# Reading mutations in a minibinder against Baculoviral IAP repeat-containing protein 5.1

The target is Baculoviral IAP repeat-containing protein 5.1 from Cucujiformia.

Target sequence: MIVNSQPVHSNLNYFDQQQRRETFKKWVFKENQPCNADKMAEAGFIFTGSLRDPDSAACFFCNKHLDGWEAADDPWKEHLNHAKECDFAKMQVAQDNWTLAQWLDLHYKYQQIVIDKMYQEKRNAVTKMFNKLKRRADIY

Starting binder sequence: MTPEEMAKEIEELAKEVEAQNPDAQRIVADFIEEQKKWYTDPAEFAAFLPIFLRFMRNQARKAQ

In silico complex, binder last:
């Protein structure tokens, strides 16, 4: 029996805005444009692109993936418009300006997302196990 | 960050928060203890703690 007590925290370090900013080393837009790397990181995005796809990004919190960015885009507005349920996107202000209560609330909500993901992964594993067993047992 | 460094930073944060708001000190201490329980892997807790400390230190500077 595989017991996985380790939560999936692949995005934990991206609560740090500087860590998010460092992912945008090859971002398509310059710092004098609205959709610059600093503003992308501020709004919760990490770079997910490549040389072939230089404008792909995803929110570390809600995992929403967006591409096709335009230089004049406002990262905060685009985040909320495309992910209306993302509690990070709802903040609409830089995390340096959050209250302690806001920071704690978002961290709590992130842990809920991790719990939900762990639950779905366990459900999927059980489903795969029983589907494999049914095929071998030839039960219908 | 070593266990000794983490303990020192938590203690220093507790003093800073208590000086500004004693009620908030309890909330912060309880939160940190809950995060220790949540992050059963010590390496994950060690990754979490600097993030929270940086936020708290930035809040203290803005209150000046």
């Amino acid at each position: 029996m595989i017991v996985n007590s380790q939560p999936v925290h692949s995005n934990l370090n991206y609560f740090d805005q500087q860590q998010r900013r460092e992912t945008f080393k090859k971002w398509v837009f310059k710092e004098n444009q609205p959709c610059n790397a600093d503003k992308m990181a501020e709004a919760g995005f990490i770079f997910t692109g490549s040389l072939r796809d230089p404008d792909s990004a995803a929110c570390f919190f809600c995992n929403k993936h967006l591409d096709g960015w335009e230089a004049a885009d406002d990262p905060w507005k685009e985040h909320l418009n495309h992910a209306k349920e993302c509690d990070f996107a709802k903040m609409q202000v830089a995390q340096d300006n959050w209250t302690l209560a806001q920071w704690l609330d978002l961290h709590y909500k992130y842990q809920q997302i991790v719990i939900d993901k762990m639950y779905q992964e366990k459900r999927n594993a059980v489903t795969k196990m029983f589907n494999k067993l049914k095929r071998r047992a030839d039960i219908y | 960050m070593t266990p000794e460094e983490m303990a020192k930073e938590i203690e220093e944060l507790a003093k800073e928060v208590e000086a500004q708001n004693p009620d908030a000190q309890r909330i912060v201490a309880d939160f940190i203890e809950e995060q220790k329980k949540w992050y059963t892997d010590p390496a994950e807790f060690a990754a979490f703690l600097p993030i929270f400390l940086r936020f708290m230190r930035n809040q203290a500077r803005k209150a000046q």

All structures and binding effects described here are predicted by computation, not measured.

## 1. p.Thr40Ser

The p.Thr40Ser mutant ranks about level with the starting design, which is retained. The mutation removes a methyl group from a binder loop. Neither version can be placed reliably on the target, so there are no contacts to compare.

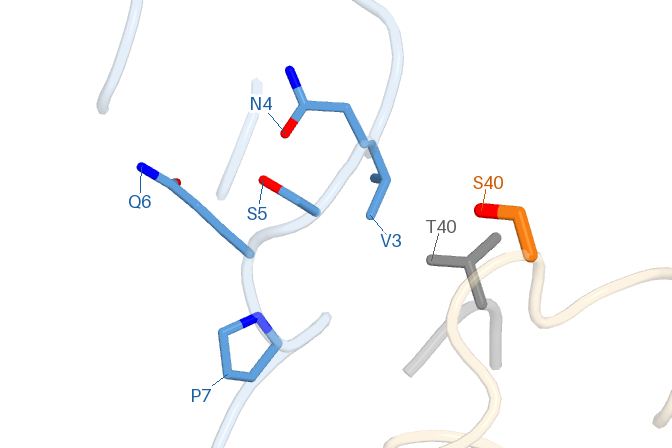
Close-up of p.Thr40Ser, with the old side chain in gray, the new one in orange and target residues Val3 to Pro7 in blue. The close-ups each come from a single predicted structure, whose polar contacts are dashed; some don't hold up in repeat predictions, and the text doesn't count them.

## 2. p.Phe31Glu

The calculation disfavors p.Phe31Glu relative to the starting design. An aromatic ring in the binder's second helix gives way to a negative charge. Losing hydrophobic surface may be the cost, but neither design has a dependable binding mode to support that inference.

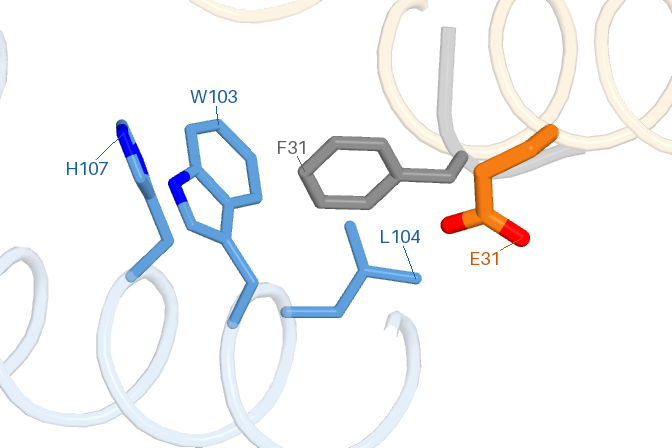
The p.Phe31Glu site with target Trp103, Leu104 and His107.

## 3. p.Pro50Arg

With p.Pro50Arg, predicted affinity increases greatly, and this mutant becomes the best design so far. The binder now takes up a defined position, yet its Arg50 makes no consistent contact with the target. Proline lacks a backbone amide hydrogen and tends to disrupt helices, so its removal may help the binder's third helix form a regular binding surface.

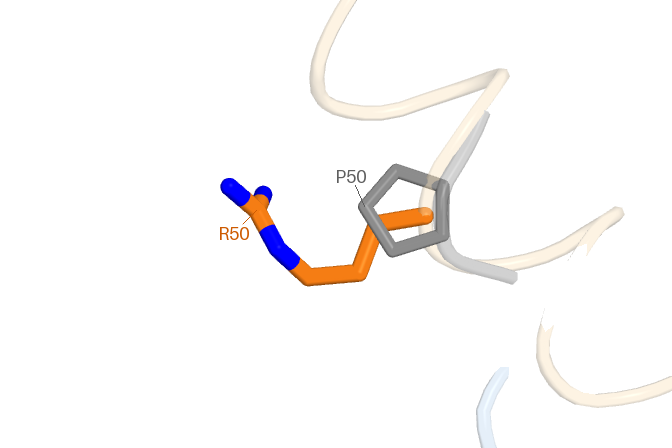
The p.Pro50Arg site, with no target residue near enough to be drawn.

## 4. p.Phe48Trp

Adding p.Phe48Trp makes the design rank far lower, and the mutation is dropped. Binder Phe48, in the third helix, rests against target Trp103 and His107. With tryptophan there, the binder no longer docks convincingly, which suggests that the larger ring does not fit.

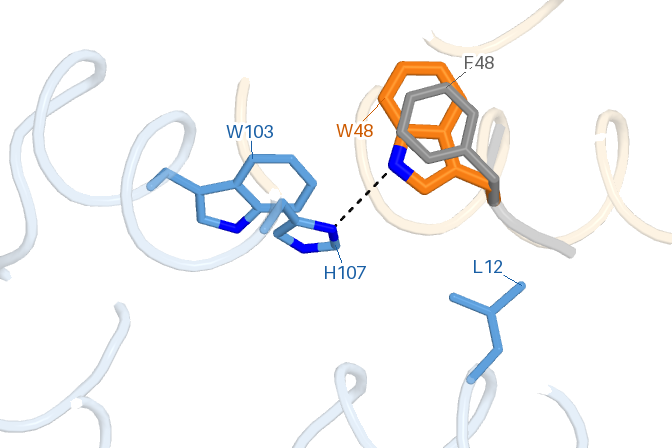
The p.Phe48Trp mutation beside target Leu12, Trp103 and His107.

## 5. p.Trp38Phe

Predicted affinity is essentially unchanged by p.Trp38Phe, so tryptophan stays. In the binder's second helix, Trp38 lies against target Gln111 and Ile115. Phenylalanine keeps both contacts and also meets target His9, so a smaller aromatic ring appears to serve equally well.

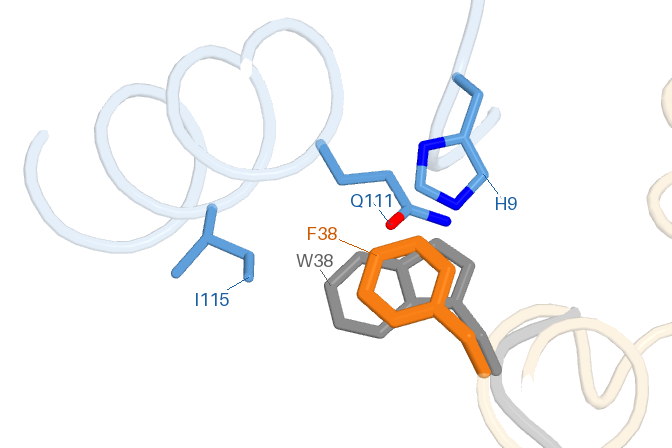
The p.Trp38Phe site with target His9, Gln111 and Ile115.

## 6. p.Ala47Val

The p.Ala47Val mutant is neither favored nor disfavored and is not kept. Ala47, in the binder's third helix, only grazes target Leu12 and Asn13, whereas valine sits firmly against them. Meanwhile binder Phe31 loses contact with target His107, possibly cancelling the gain.

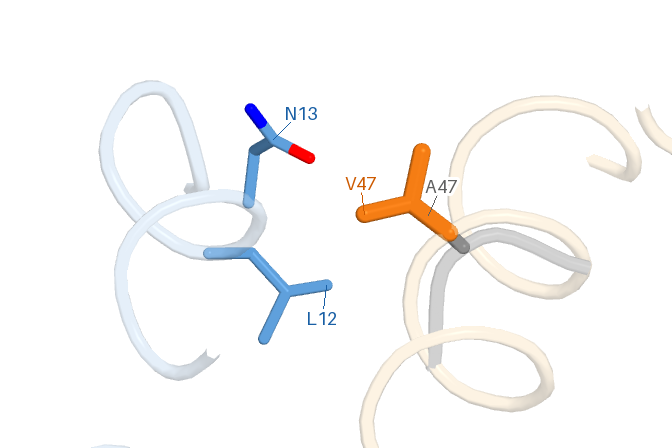
The p.Ala47Val mutation next to target Leu12 and Asn13.

## 7. p.Trp38Tyr

The modelled interface improves with p.Trp38Tyr, which joins p.Pro50Arg in the best design so far. Tyrosine preserves the contacts with target Gln111 and Ile115, and it both touches and hydrogen-bonds to target His9. Phenylalanine reaches the same residues without benefit, which points to the hydroxyl as the useful addition.

Changes elsewhere may contribute too. Binder Ala47 settles against target Leu12, while binder Arg50 gains a hydrogen bond to target Asn13 and a salt bridge with target Asp16.

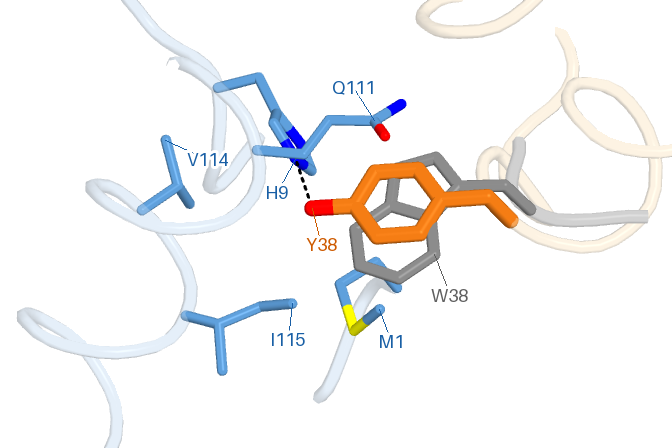
The p.Trp38Tyr site among target residues including His9, Gln111 and Ile115.

## 8. p.Ile51Val

The p.Ile51Val mutant ranks about the same as the best design so far and is set aside. Ile51, in the binder's third helix, contacts target Leu12, Phe15 and Trp103. The shorter valine keeps the latter two and trades Leu12 for Asn13 and Asp16, while binder Arg50 loses its salt bridge. Either branched hydrophobic side chain seems acceptable here.

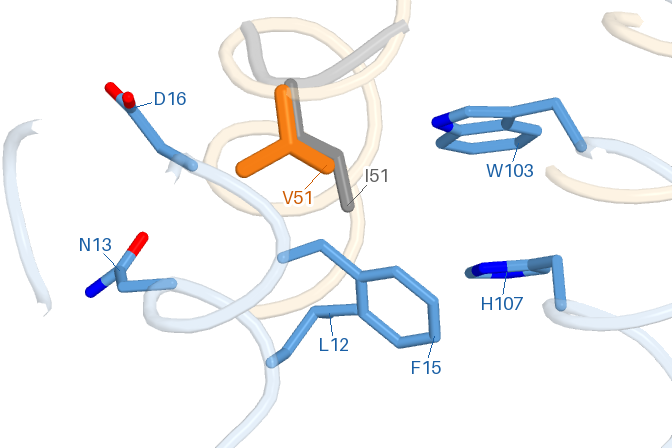
The p.Ile51Val mutation with target Leu12, Asn13, Phe15, Asp16, Trp103 and His107.

## 9. p.Tyr38Lys

Predicted affinity decreases sharply with p.Tyr38Lys, so Tyr38 remains. Lysine hydrogen-bonds to target Gln111 but gives up the ring's packing and its bond to target His9. Binder Tyr39 also loses its hold on target His107, and binder Glu44 loses a hydrogen bond to His9. A flexible, charged chain apparently cannot support this network as an aromatic ring does.

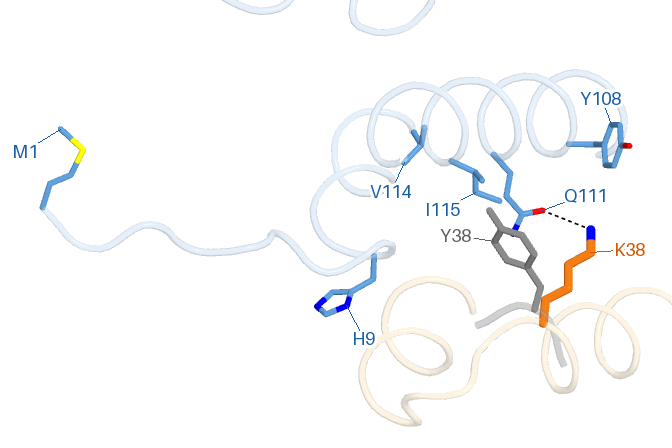
The p.Tyr38Lys site among target residues including His9, Tyr108, Gln111 and Ile115.

## 10. p.Phe48Leu

The p.Phe48Leu mutant is inferior by the score and is not carried forward. Leucine still touches target His107 but exchanges Trp103 for Leu12, and binder Tyr38 loses its contacts with target His9 and Gln111. Since tryptophan is also disfavored, this position seems to need phenylalanine's particular size and shape as well as its hydrophobicity.

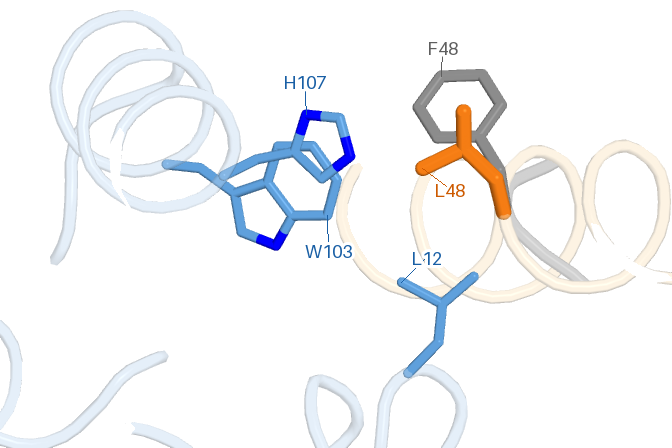
The p.Phe48Leu mutation beside target Leu12, Trp103 and His107.

## 11. p.Arg50Tyr

The calculation strongly disfavors p.Arg50Tyr, and arginine is retained. The hydrogen bond to target Asn13 and the salt bridge with target Asp16 disappear, leaving tyrosine just brushing target Gln19. Avoiding proline is therefore not enough at this position. Arginine may suit it by combining a strong helix preference with a flexible, charged side chain at the polar edge of the interface.

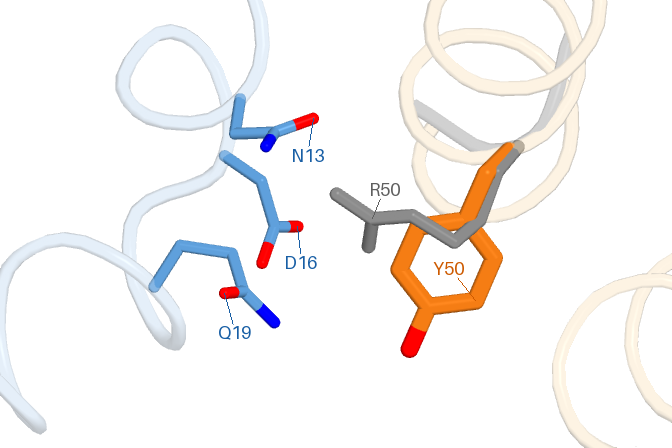
The p.Arg50Tyr site with target Asn13, Asp16 and Gln19.

## 12. p.Tyr39Phe

With p.Tyr39Phe, the modelled interface deteriorates severely, and the mutation is discarded. Tyr39, in a binder loop, nestles against target His9, Leu12 and His107 and hydrogen-bonds to His107 and Gln111. Phenylalanine lacks only the hydroxyl, yet the binder's placement becomes uncertain. Those hydrogen bonds probably help fix its orientation.

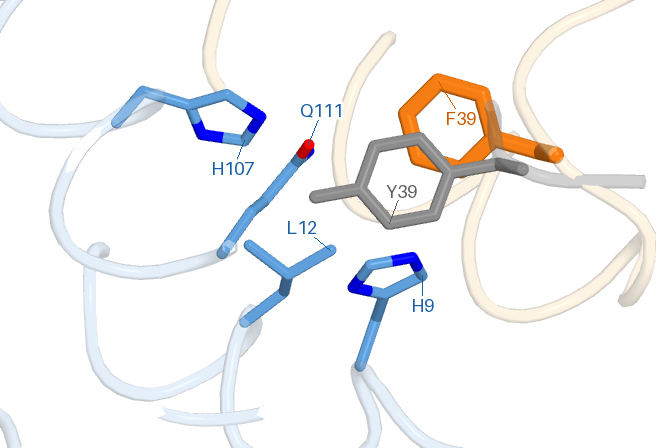
The p.Tyr39Phe mutation with target His9, Leu12, His107 and Gln111.

## 13. p.Asp41Met

The ranking hardly moves with p.Asp41Met, which is not adopted. Asp41, in the same binder loop, skims target Ile2, whereas methionine lies against target Ser5 and Pro7. Binder Arg50 loses its bonds to target Asn13 and Asp16, so the gains and losses may balance.

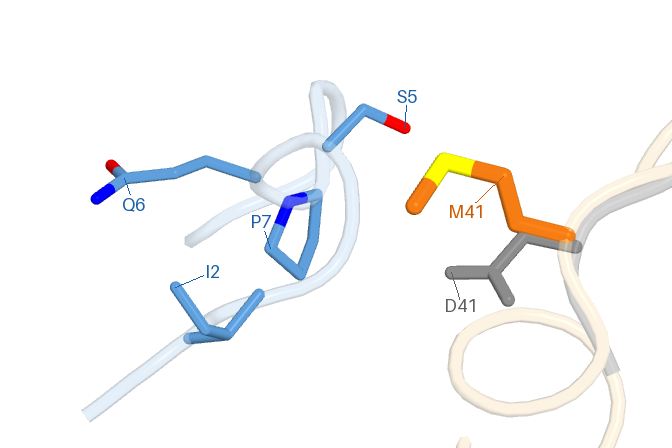
The p.Asp41Met site with target Ile2, Ser5, Gln6 and Pro7.

## 14. p.Arg54Ser

The p.Arg54Ser mutant ranks far higher and becomes the best design so far. Arg54, in the binder's third helix, forms a salt bridge with target Asp16, which serine scarcely reaches. Binder Arg50 also loses its bonds to target Asn13 and Asp16.

In exchange, binder Glu18, Ile51 and Phe52 gain contacts with target Leu100, Asn13 and Leu104, respectively. Removing a bulky side chain plausibly lets the binder seat better on the hydrophobic surface. Exposed salt bridges compete with water and can be worth less than such packing.

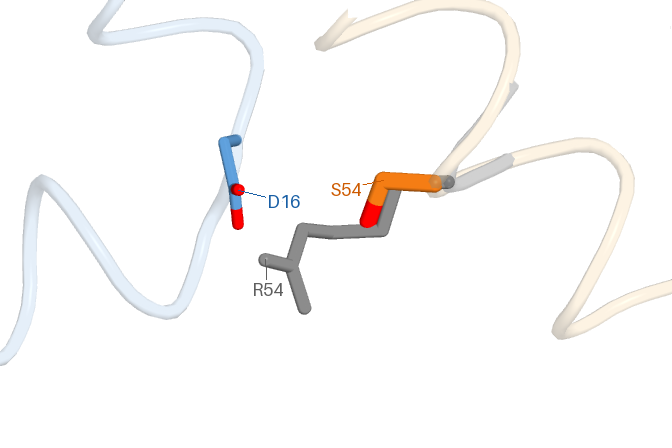
The p.Arg54Ser mutation next to target Asp16.

## 15. p.Glu18Phe

Predicted affinity holds roughly steady with p.Glu18Phe, and glutamate stays. Both side chains reach target Leu100 from a binder loop. Binder Val28 and Phe31 gain contacts with target Leu100 and His107, respectively, and binder Gln59 shifts its hydrogen bond from the backbone of target Asp96 to that of Trp98. The contacts do not explain why the added packing brings no benefit.

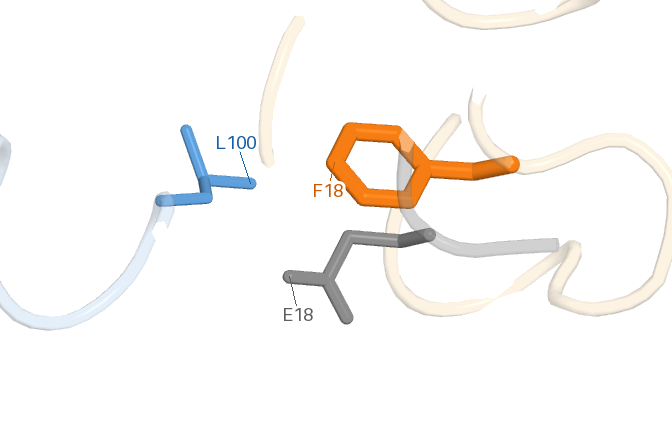
The p.Glu18Phe site with target Leu100.

## 16. p.Lys62Glu

The p.Lys62Glu mutant is far inferior by the score and is rejected. Lys62, near the end of the binder's third helix, forms a salt bridge with target Asp96 and hydrogen-bonds to its backbone and to target Asn97. Glutamate makes no lasting contact, probably because Asp96 repels it. Binder Glu44, Ala47 and Phe55 lose contacts as well.

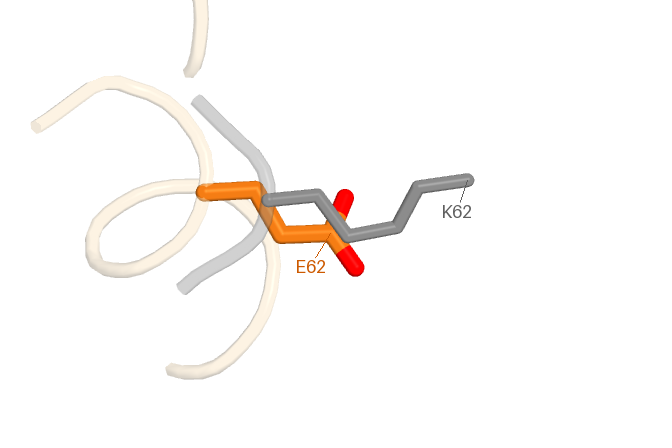
The p.Lys62Glu site, with the old binder superimposed on the new pose and no target residue near enough to be drawn.

## The best design and what the target wants

The best design overall carries p.Trp38Tyr/p.Pro50Arg/p.Arg54Ser. It ranks far above the start and has a confidently predicted interface.

Final binder sequence: MTPEEMAKEIEELAKEVEAQNPDAQRIVADFIEEQKKYYTDPAEFAAFLRIFLSFMRNQARKAQ

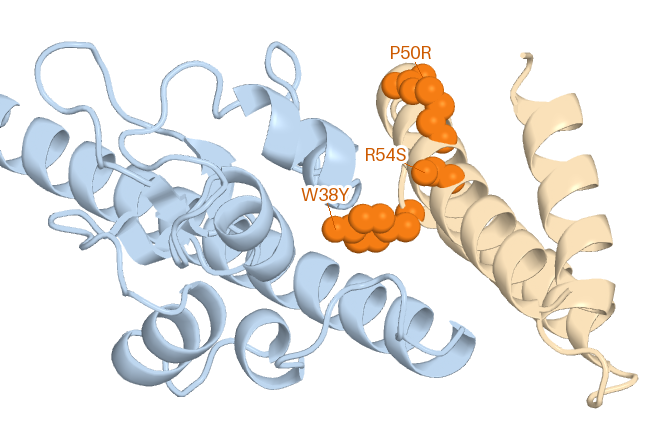
The whole final complex, with the target in pale blue, the binder in pale orange and the side chains that differ from the start as orange spheres.

The predictions favor a hydrophobic binder face built from Phe31, Phe48, Ile51, Phe52 and Phe55, covering target Trp103 and nearby Leu12, Phe15, Leu100, Leu104 and His107. Binder position 48 prefers phenylalanine to both tryptophan and leucine, while positions 47 and 51 tolerate valine.

Polar anchors flank this face. At one end, the calculation favors tyrosines at binder positions 38 and 39, which join binder Gln35 and Glu44 in a hydrogen-bond network with target His9, His107 and Gln111. At the other, it favors lysine at binder position 62, which addresses the target's Asp96 loop alongside binder Asn58 and Gln59. Near target Asp16, it prefers arginine at binder position 50 and a small serine at 54.

In the binder, the predictions argue against proline or tyrosine at 50, lysine at 38, glutamate at 31 or 62, and loss of the Tyr39 hydroxyl. Extra hydrophobic bulk at 18, 41 or 47 offers no clear gain in predicted affinity.